# Side-chain changes in a minibinder against FbpC

The target is the Fe(3+) ions import ATP-binding protein FbpC from Thiomonas.

Target sequence: MTALRIRGLQADYGGQPVLRDIQFDLEPGDYACLLGRSGSGKSTLLAAVAGFVHPHAGQIAIDGETVCDPTQSIDRPPHQRGLGMVFQDANLWPHLDVMDNILFPLRARKLPADHRWAEELLDRVGLAGYGRRKPATLSGGQRQRVAICRALVAKPSLVLLDEPLSAVDGPTREELQSYLQTLFGETRTTALHVTHDPSEAFALGRHVAVLEQGRIVQWSTPATVYREPSSEVVAGLTGSFRSVPVNVDFLEQNDLARFTFDGRAWQAPAHSSLRTGPARLLLRPEAVRIHAQAGAWRVHKRRFEAGLFHVEVEHPNGDRIQGTSPHDLSQDAVSIDLVSEHCWLLPADNHPA

Starting binder, the initial reference: GDEELKEKIIEYIEELIEKYEDKVEDEAVYFLYQLLEFAKNHPDLAARIQLFFLKSVVELLKEIPEEEMEEVEERVEELEEEVEELQ

Modelled complex:
Amino acid sequence: MTALRIRGLQADYGGQPVLRDIQFDLEPGDYACLLGRSGSGKSTLLAAVAGFVHPHAGQIAIDGETVCDPTQSIDRPPHQRGLGMVFQDANLWPHLDVMDNILFPLRARKLPADHRWAEELLDRVGLAGYGRRKPATLSGGQRQRVAICRALVAKPSLVLLDEPLSAVDGPTREELQSYLQTLFGETRTTALHVTHDPSEAFALGRHVAVLEQGRIVQWSTPATVYREPSSEVVAGLTGSFRSVPVNVDFLEQNDLARFTFDGRAWQAPAHSSLRTGPARLLLRPEAVRIHAQAGAWRVHKRRFEAGLFHVEVEHPNGDRIQGTSPHDLSQDAVSIDLVSEHCWLLPADNHPA
Amino acid sequence: GDEELKEKIIEYIEELIEKYEDKVEDEAVYFLYQLLEFAKNHPDLAARIQLFFLKSVVELLKEIPEEEMEEVEERVEELEEEVEELQ
Repeated sequence: MTALRIRGLQADYGGQPVLRDIQFDLEPGDYACLLGRSGSGKSTLLAAVAGFVHPHAGQIAIDGETVCDPTQSIDRPPHQRGLGMVFQDANLWPHLDVMDNILFPLRARKLPADHRWAEELLDRVGLAGYGRRKPATLSGGQRQRVAICRALVAKPSLVLLDEPLSAVDGPTREELQSYLQTLFGETRTTALHVTHDPSEAFALGRHVAVLEQGRIVQWSTPATVYREPSSEVVAGLTGSFRSVPVNVDFLEQNDLARFTFDGRAWQAPAHSSLRTGPARLLLRPEAVRIHAQAGAWRVHKRRFEAGLFHVEVEHPNGDRIQGTSPHDLSQDAVSIDLVSEHCWLLPADNHPA
Repeated sequence: GDEELKEKIIEYIEELIEKYEDKVEDEAVYFLYQLLEFAKNHPDLAARIQLFFLKSVVELLKEIPEEEMEEVEERVEELEEEVEELQ
């Protein structure tokens, strides 16, 4: 049974496509993050699942029940979709105390006020005993934790989170990420979490969907999206990288390919569409180890961050790559090694249609 | 322009919710406010999408008196015509 199923979803306005055949599933208890740039269609997709906009084609089912299907004239209103929602701004009602804010969805559904469950939710987000406080006495991060409790109190089939961490500062954001991870894991609540921040998506998502120009261009685990991006576009959305041209000499049977780089033979994982011949070698900083030993590469830039020197190096042929070193590199010329399992090979012409 | 039209649509959504929240079920009120907050947090969305938000608000208000609903529907048609003129 699927907690959220989307098939062939299309939405446009005035003939201008916004969603272009969206298709994916969430299993019950899954936490999926939808990552993309402004204008990618993230907000429209979330709005379509919520019932705030009406796609012209496709199907949405929540907890096995179809809530949207234009071909059958099915369009269930938002309050009948079994949803919880968390927004960028907590939007607590200022005249209600914390407990009354959290319990409101139960009252709205004419269900018994479950004070014990609400207290348990508060305890799980580090706000035990806060029930009598007014929202004005809380920090922004505390207000957001209350909003998360409110979204969960009615035990919804699916929680939609719309940039839930974007309004909080860095230390508070990390704390809130931890509370989300624990709370959704322990309640086994299904979530669709929209964000533009790849670190957030990778910290929270069991799955990450990358949305670009109204299409899901990759759907996988965080590690796979990061290490095996479907394109350089996805690579750029998910972290620092460099790509350099190489020639693939041989294709192995286990999705590995052999290539020559820096005058040496290497082997790396490769996209399934790769053929022998021209390719792009995709390098994240952790795939490149830089050594103080004299070599062909010249240090172009360096900075110290988080206990490591982050270094950009340039080859006489014009290639520029990034790596790390535990040591300050005082030399102009350095050597490099690739960490083959952290490299990725893409076709030379890897542009989606 | 498009920015003025977006603001006009969002302001009307807010007006409708404030005017009619006492006349619909509490569950609908909860989701009306969630929809308003979504619309306010996404001013980058095109006026046509904001118009869809307004239409969703109207669907949740179906139980108001017929005379008042006719006025709302006329206003929505006016805004829809303005959105079409931007094409």

All structures and outcomes described here come from computational prediction and assessment of the interface, not from measurement.

## Leucine 35 to tyrosine

Applied to the reference, changing leucine 35 to tyrosine is predicted to be roughly neutral for binding. In binder helix 2, the ring keeps leucine's contact with target Phe52 and reaches Pro78. Binder Glu27, however, loses its salt bridge to target Arg109, possibly offsetting the gain. Leucine stays.

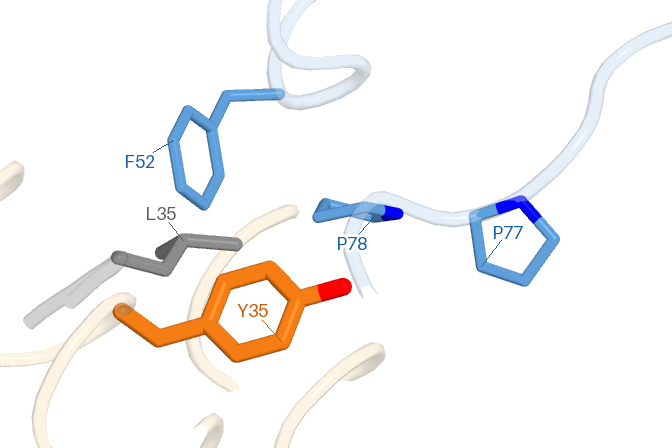
Leucine 35 (gray) to tyrosine (orange), with target Phe52, Pro77 and Pro78 in blue. Throughout, dashed lines are the polar contacts of just the one model drawn; the description keeps to bonds found in a majority of the models.

## Arginine 48 to tyrosine

In the arginine 48 to tyrosine variant, interaction with the target is expected to be essentially unaffected. Either side chain lies against target Tyr13 and Gly14 from helix 3, suggesting that this contact needs no positive charge. The reference keeps arginine.

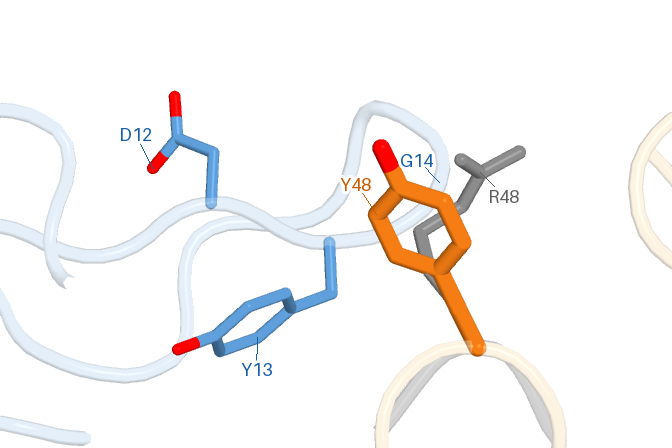
Arginine 48 to tyrosine, with target Asp12, Tyr13 and Gly14.

## Glutamate 37 to threonine

The binder is altered from glutamate 37 to threonine, and its predicted grip tightens. Both residues, in helix 2, touch target Phe87 and hydrogen-bond to Asn91, so the contacts alone do not explain the gain. The short, branched threonine may give up less freedom in forming the same bond. This variant becomes the reference.

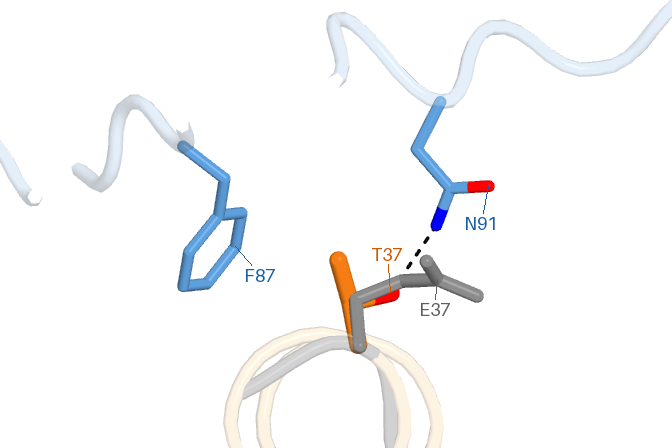
Glutamate 37 to threonine, with target Phe87 and Asn91.

## Threonine 37 to glutamine

Changing threonine 37 to glutamine weakens predicted affinity. Glutamine still meets target Phe87 but loses the contact and hydrogen bond with Asn91. An amide can form such bonds, so placement of the polar group seems to matter more than polarity alone. Threonine is retained.

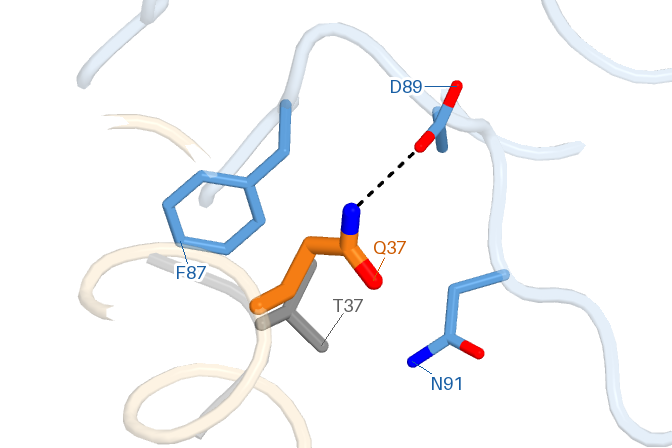
Threonine 37 to glutamine, with target Phe87, Asp89 and Asn91.

## Histidine 42 to proline

Introduced into the reference, histidine 42 to proline strongly disfavors modelled binding. From a binder loop, histidine hydrogen-bonds to target Ser43 and Asp162. Proline's side chain cannot do so, and its ring restricts the backbone. Either effect could be responsible, but the variant cannot be placed reliably on the target, leaving its contacts unknown. Histidine stays.

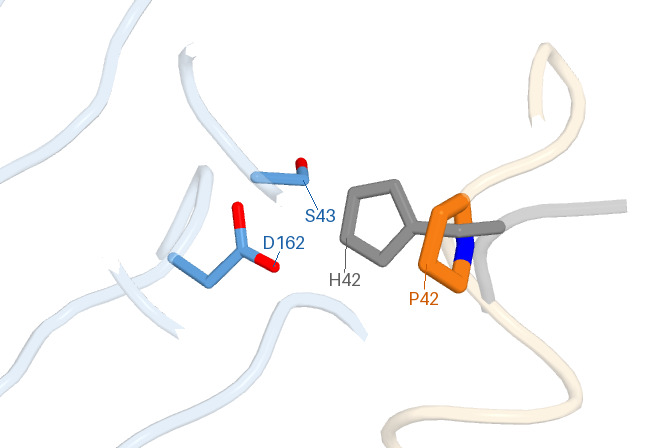
Histidine 42 to proline, with target Ser43 and Asp162.

## Tyrosine 30 to arginine

With tyrosine 30 changed to arginine, interaction is predicted to be strongly disfavored. This helix 2 position keeps target Phe104 and Pro105 but loses Trp93, while binder Ser56 loses its hydrogen bonds to the target. One plausible cause is the positive charge brought into a region containing target Arg109 and Arg150. The change is discarded.

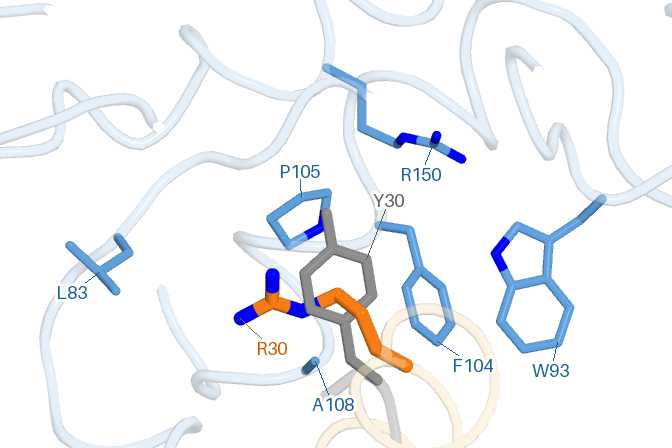
Tyrosine 30 to arginine, with target Trp93, Phe104, Pro105 and Arg150.

## Glutamine 34 to methionine

The binder is altered from glutamine 34 to methionine, and its computed grip stays much as it was. Both side chains extend from helix 2 onto target Met85 and Phe87. Although these neighbors are hydrophobic, the less polar methionine finds no new partner, and glutamine remains.

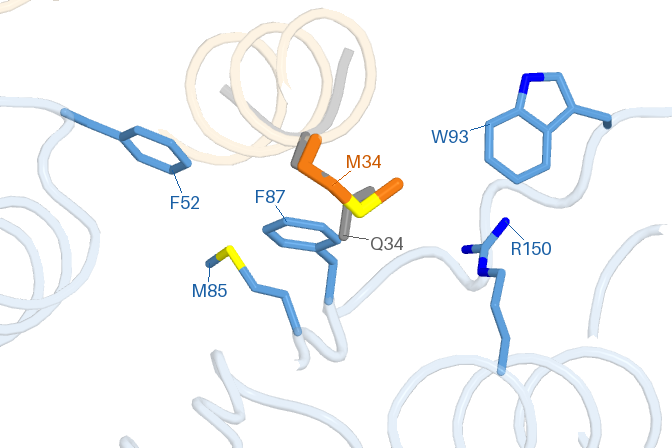
Glutamine 34 to methionine, with target Phe52, Met85, Phe87 and Trp93.

## Serine 56 to proline

Changing serine 56 to proline leaves predicted affinity about the same. In helix 3, serine hydrogen-bonds to target His54 and the backbone of target Phe52. Proline forfeits these bonds but rests against target Phe52 and Pro78, and binder Tyr33, Lys55 and Leu60 gain contacts. The added packing may balance the lost bonds. Serine stays.

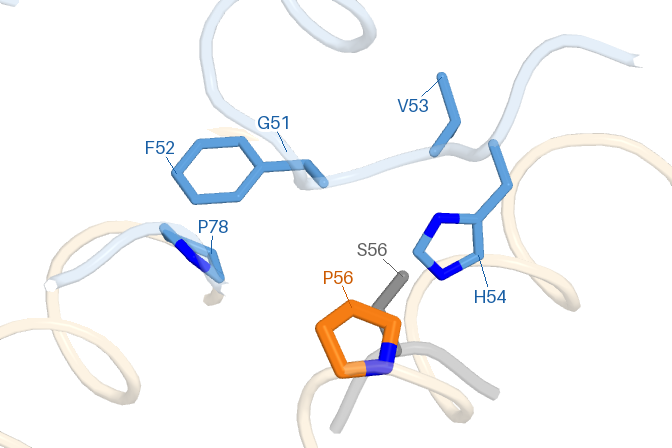
Serine 56 to proline, with target Phe52, His54 and Pro78.

## Arginine 48 to phenylalanine

Applied to the reference, arginine 48 to phenylalanine is close to neutral for computed binding. The ring keeps target Tyr13 and exchanges Gly14 for Val18. As with tyrosine, an aromatic surface appears to serve no better than arginine's long chain, so the change is not adopted.

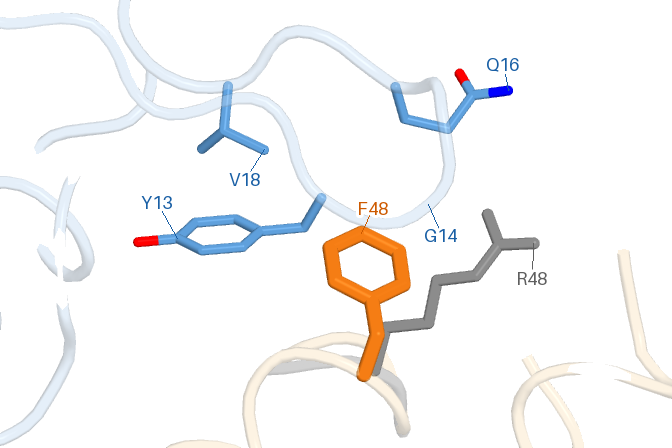
Arginine 48 to phenylalanine, with target Tyr13, Gly14, Gln16 and Val18.

## Serine 56 to threonine

In the serine 56 to threonine variant, interaction is predicted to be strongly favored. Threonine preserves the packing and backbone hydrogen bond with target Phe52, but the bond to His54 disappears, and binder Glu59 comes near the similarly charged target Asp75. These contacts do not account for so large a gain. The added methyl group may improve the fit or steady the hydroxyl, a group proline lacks. This variant becomes the reference, with Thr37 carried along.

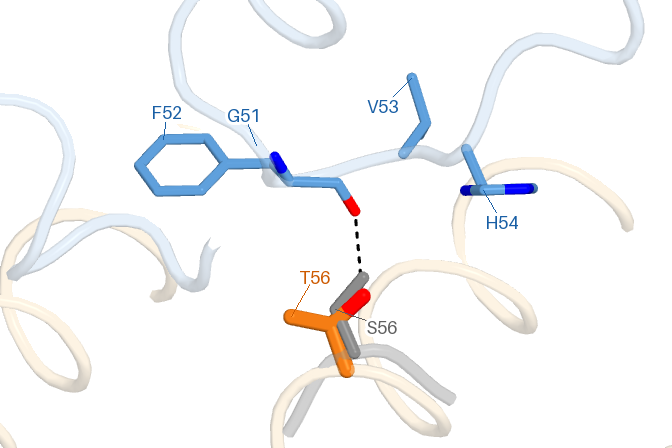
Serine 56 to threonine, with target Gly51, Phe52, Val53 and His54.

## Phenylalanine 52 to aspartate

The binder is altered from phenylalanine 52 to aspartate, and its modelled grip tightens. In helix 3, the phenylalanine touches only target Tyr13. Aspartate keeps that contact, adds target Val53 and His54, and hydrogen-bonds to Tyr13 and to the side chain and backbone of His54. The carboxylate probably satisfies polar groups that the ring leaves unused. Asp52 joins both threonines in the reference.

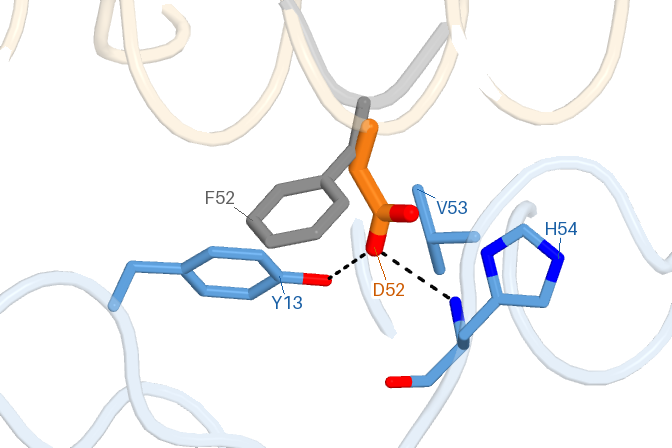
Binder phenylalanine 52 to aspartate, with target Tyr13, Val53 and His54.

## Glutamine 34 to asparagine

Changing glutamine 34 to asparagine leaves expected affinity largely as it is. The shorter amide still reaches target Met85 and Phe87. Together with the methionine variant, this suggests some latitude in both length and polarity. Glutamine is kept.

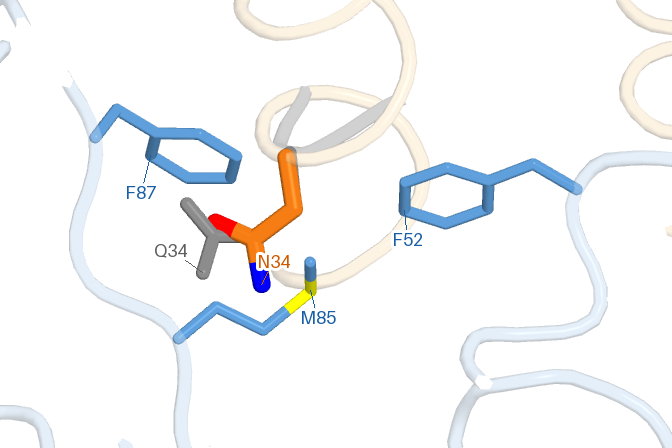
Glutamine 34 to asparagine, with target Phe52, Met85 and Phe87.

## Tyrosine 30 to aspartate

Made in the reference, the change of tyrosine 30 to aspartate is about neutral for predicted binding. Tyrosine here contacts target Phe104, Pro105 and Arg150, whereas aspartate retains only Phe104. Negative charge near the target's arginines may compensate for lost packing, although no salt bridge to the aspartate appears. That reading also fits the penalty for arginine at this position. Tyrosine stays.

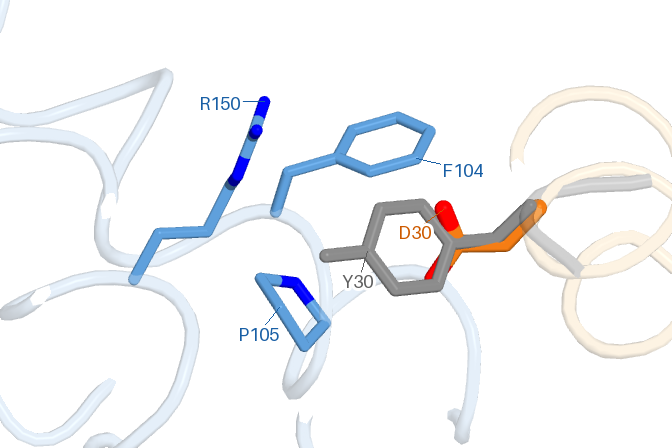
Tyrosine 30 to aspartate, with target Phe104, Pro105 and Arg150.

## Phenylalanine 38 to lysine

With phenylalanine 38 changed to lysine, interaction is expected to be disfavored. The helix 2 ring sits among target Ser43, Ala47, Phe52, Phe87 and Asp162. Lysine keeps these neighbors, adding a salt bridge to Asp162 and a hydrogen bond to the Ser43 backbone. These bonds probably fail to repay the cost of burying a charge and losing aromatic packing. Phenylalanine is retained.

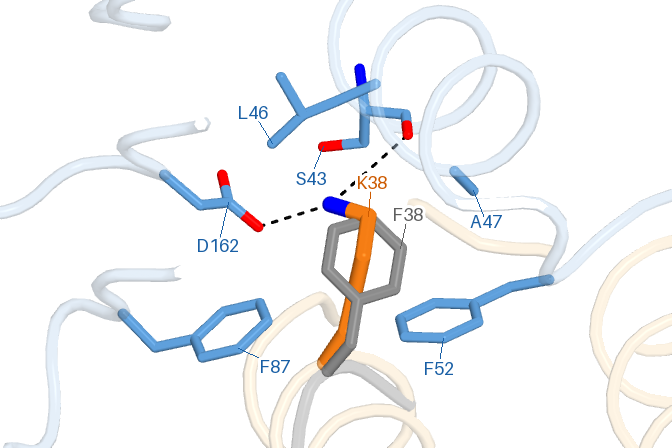
Phenylalanine 38 to lysine, with target Ser43, Ala47, Phe52, Phe87 and Asp162.

## Arginine 48 to glutamate

The binder is altered from arginine 48 to glutamate, and its predicted grip is little changed. Glutamate lies against target Tyr13 and Gly14 just as arginine does. Tolerance of a reversed charge suggests that electrostatics matter little here. The reference stands.

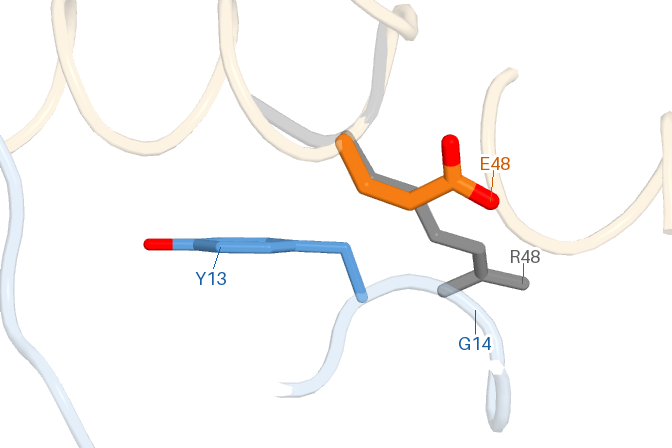
Arginine 48 to glutamate, with target Tyr13 and Gly14.

## The combination of Thr37, Asp52 and Thr56

The best design carries glutamate 37 to threonine, phenylalanine 52 to aspartate and serine 56 to threonine. It is predicted to bind far better than the starting binder, and its interface is modelled with confidence.

Final sequence: GDEELKEKIIEYIEELIEKYEDKVEDEAVYFLYQLLTFAKNHPDLAARIQLDFLKTVVELLKEIPEEEMEEVEERVEELEEEVEELQ

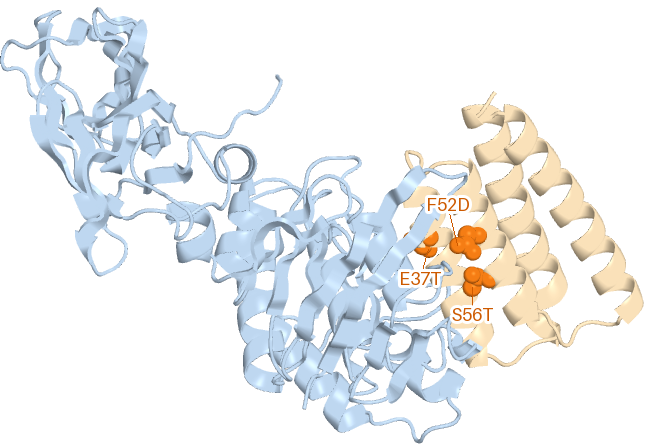
The whole final complex, with the target in pale blue, the binder in pale orange and the changed side chains as orange spheres.

The predictions favor a binder that combines aromatic packing with short, well-placed polar side chains. In helix 2, they favor phenylalanine at position 38, against target Ala47, Phe52 and Phe87, and threonine at 37, bonded to target Asn91. In the following loop, they support keeping His42 beside target Ser43 and Asp162. In helix 3, they favor aspartate at 52 for target Tyr13 and His54, and threonine at 56 for the backbone of target Phe52. Binder Phe31 and Phe53 add packing, and Glu27 pairs with target Arg109, though no variant tests these positions.

Binder positions 34, 35 and 48 accept the alternatives tried without clear benefit, and position 30 accommodates tyrosine or aspartate. The predictions argue against arginine at 30 and proline at 42 most strongly, and also against glutamine at 37 and lysine at 38, even though that lysine gains a salt bridge.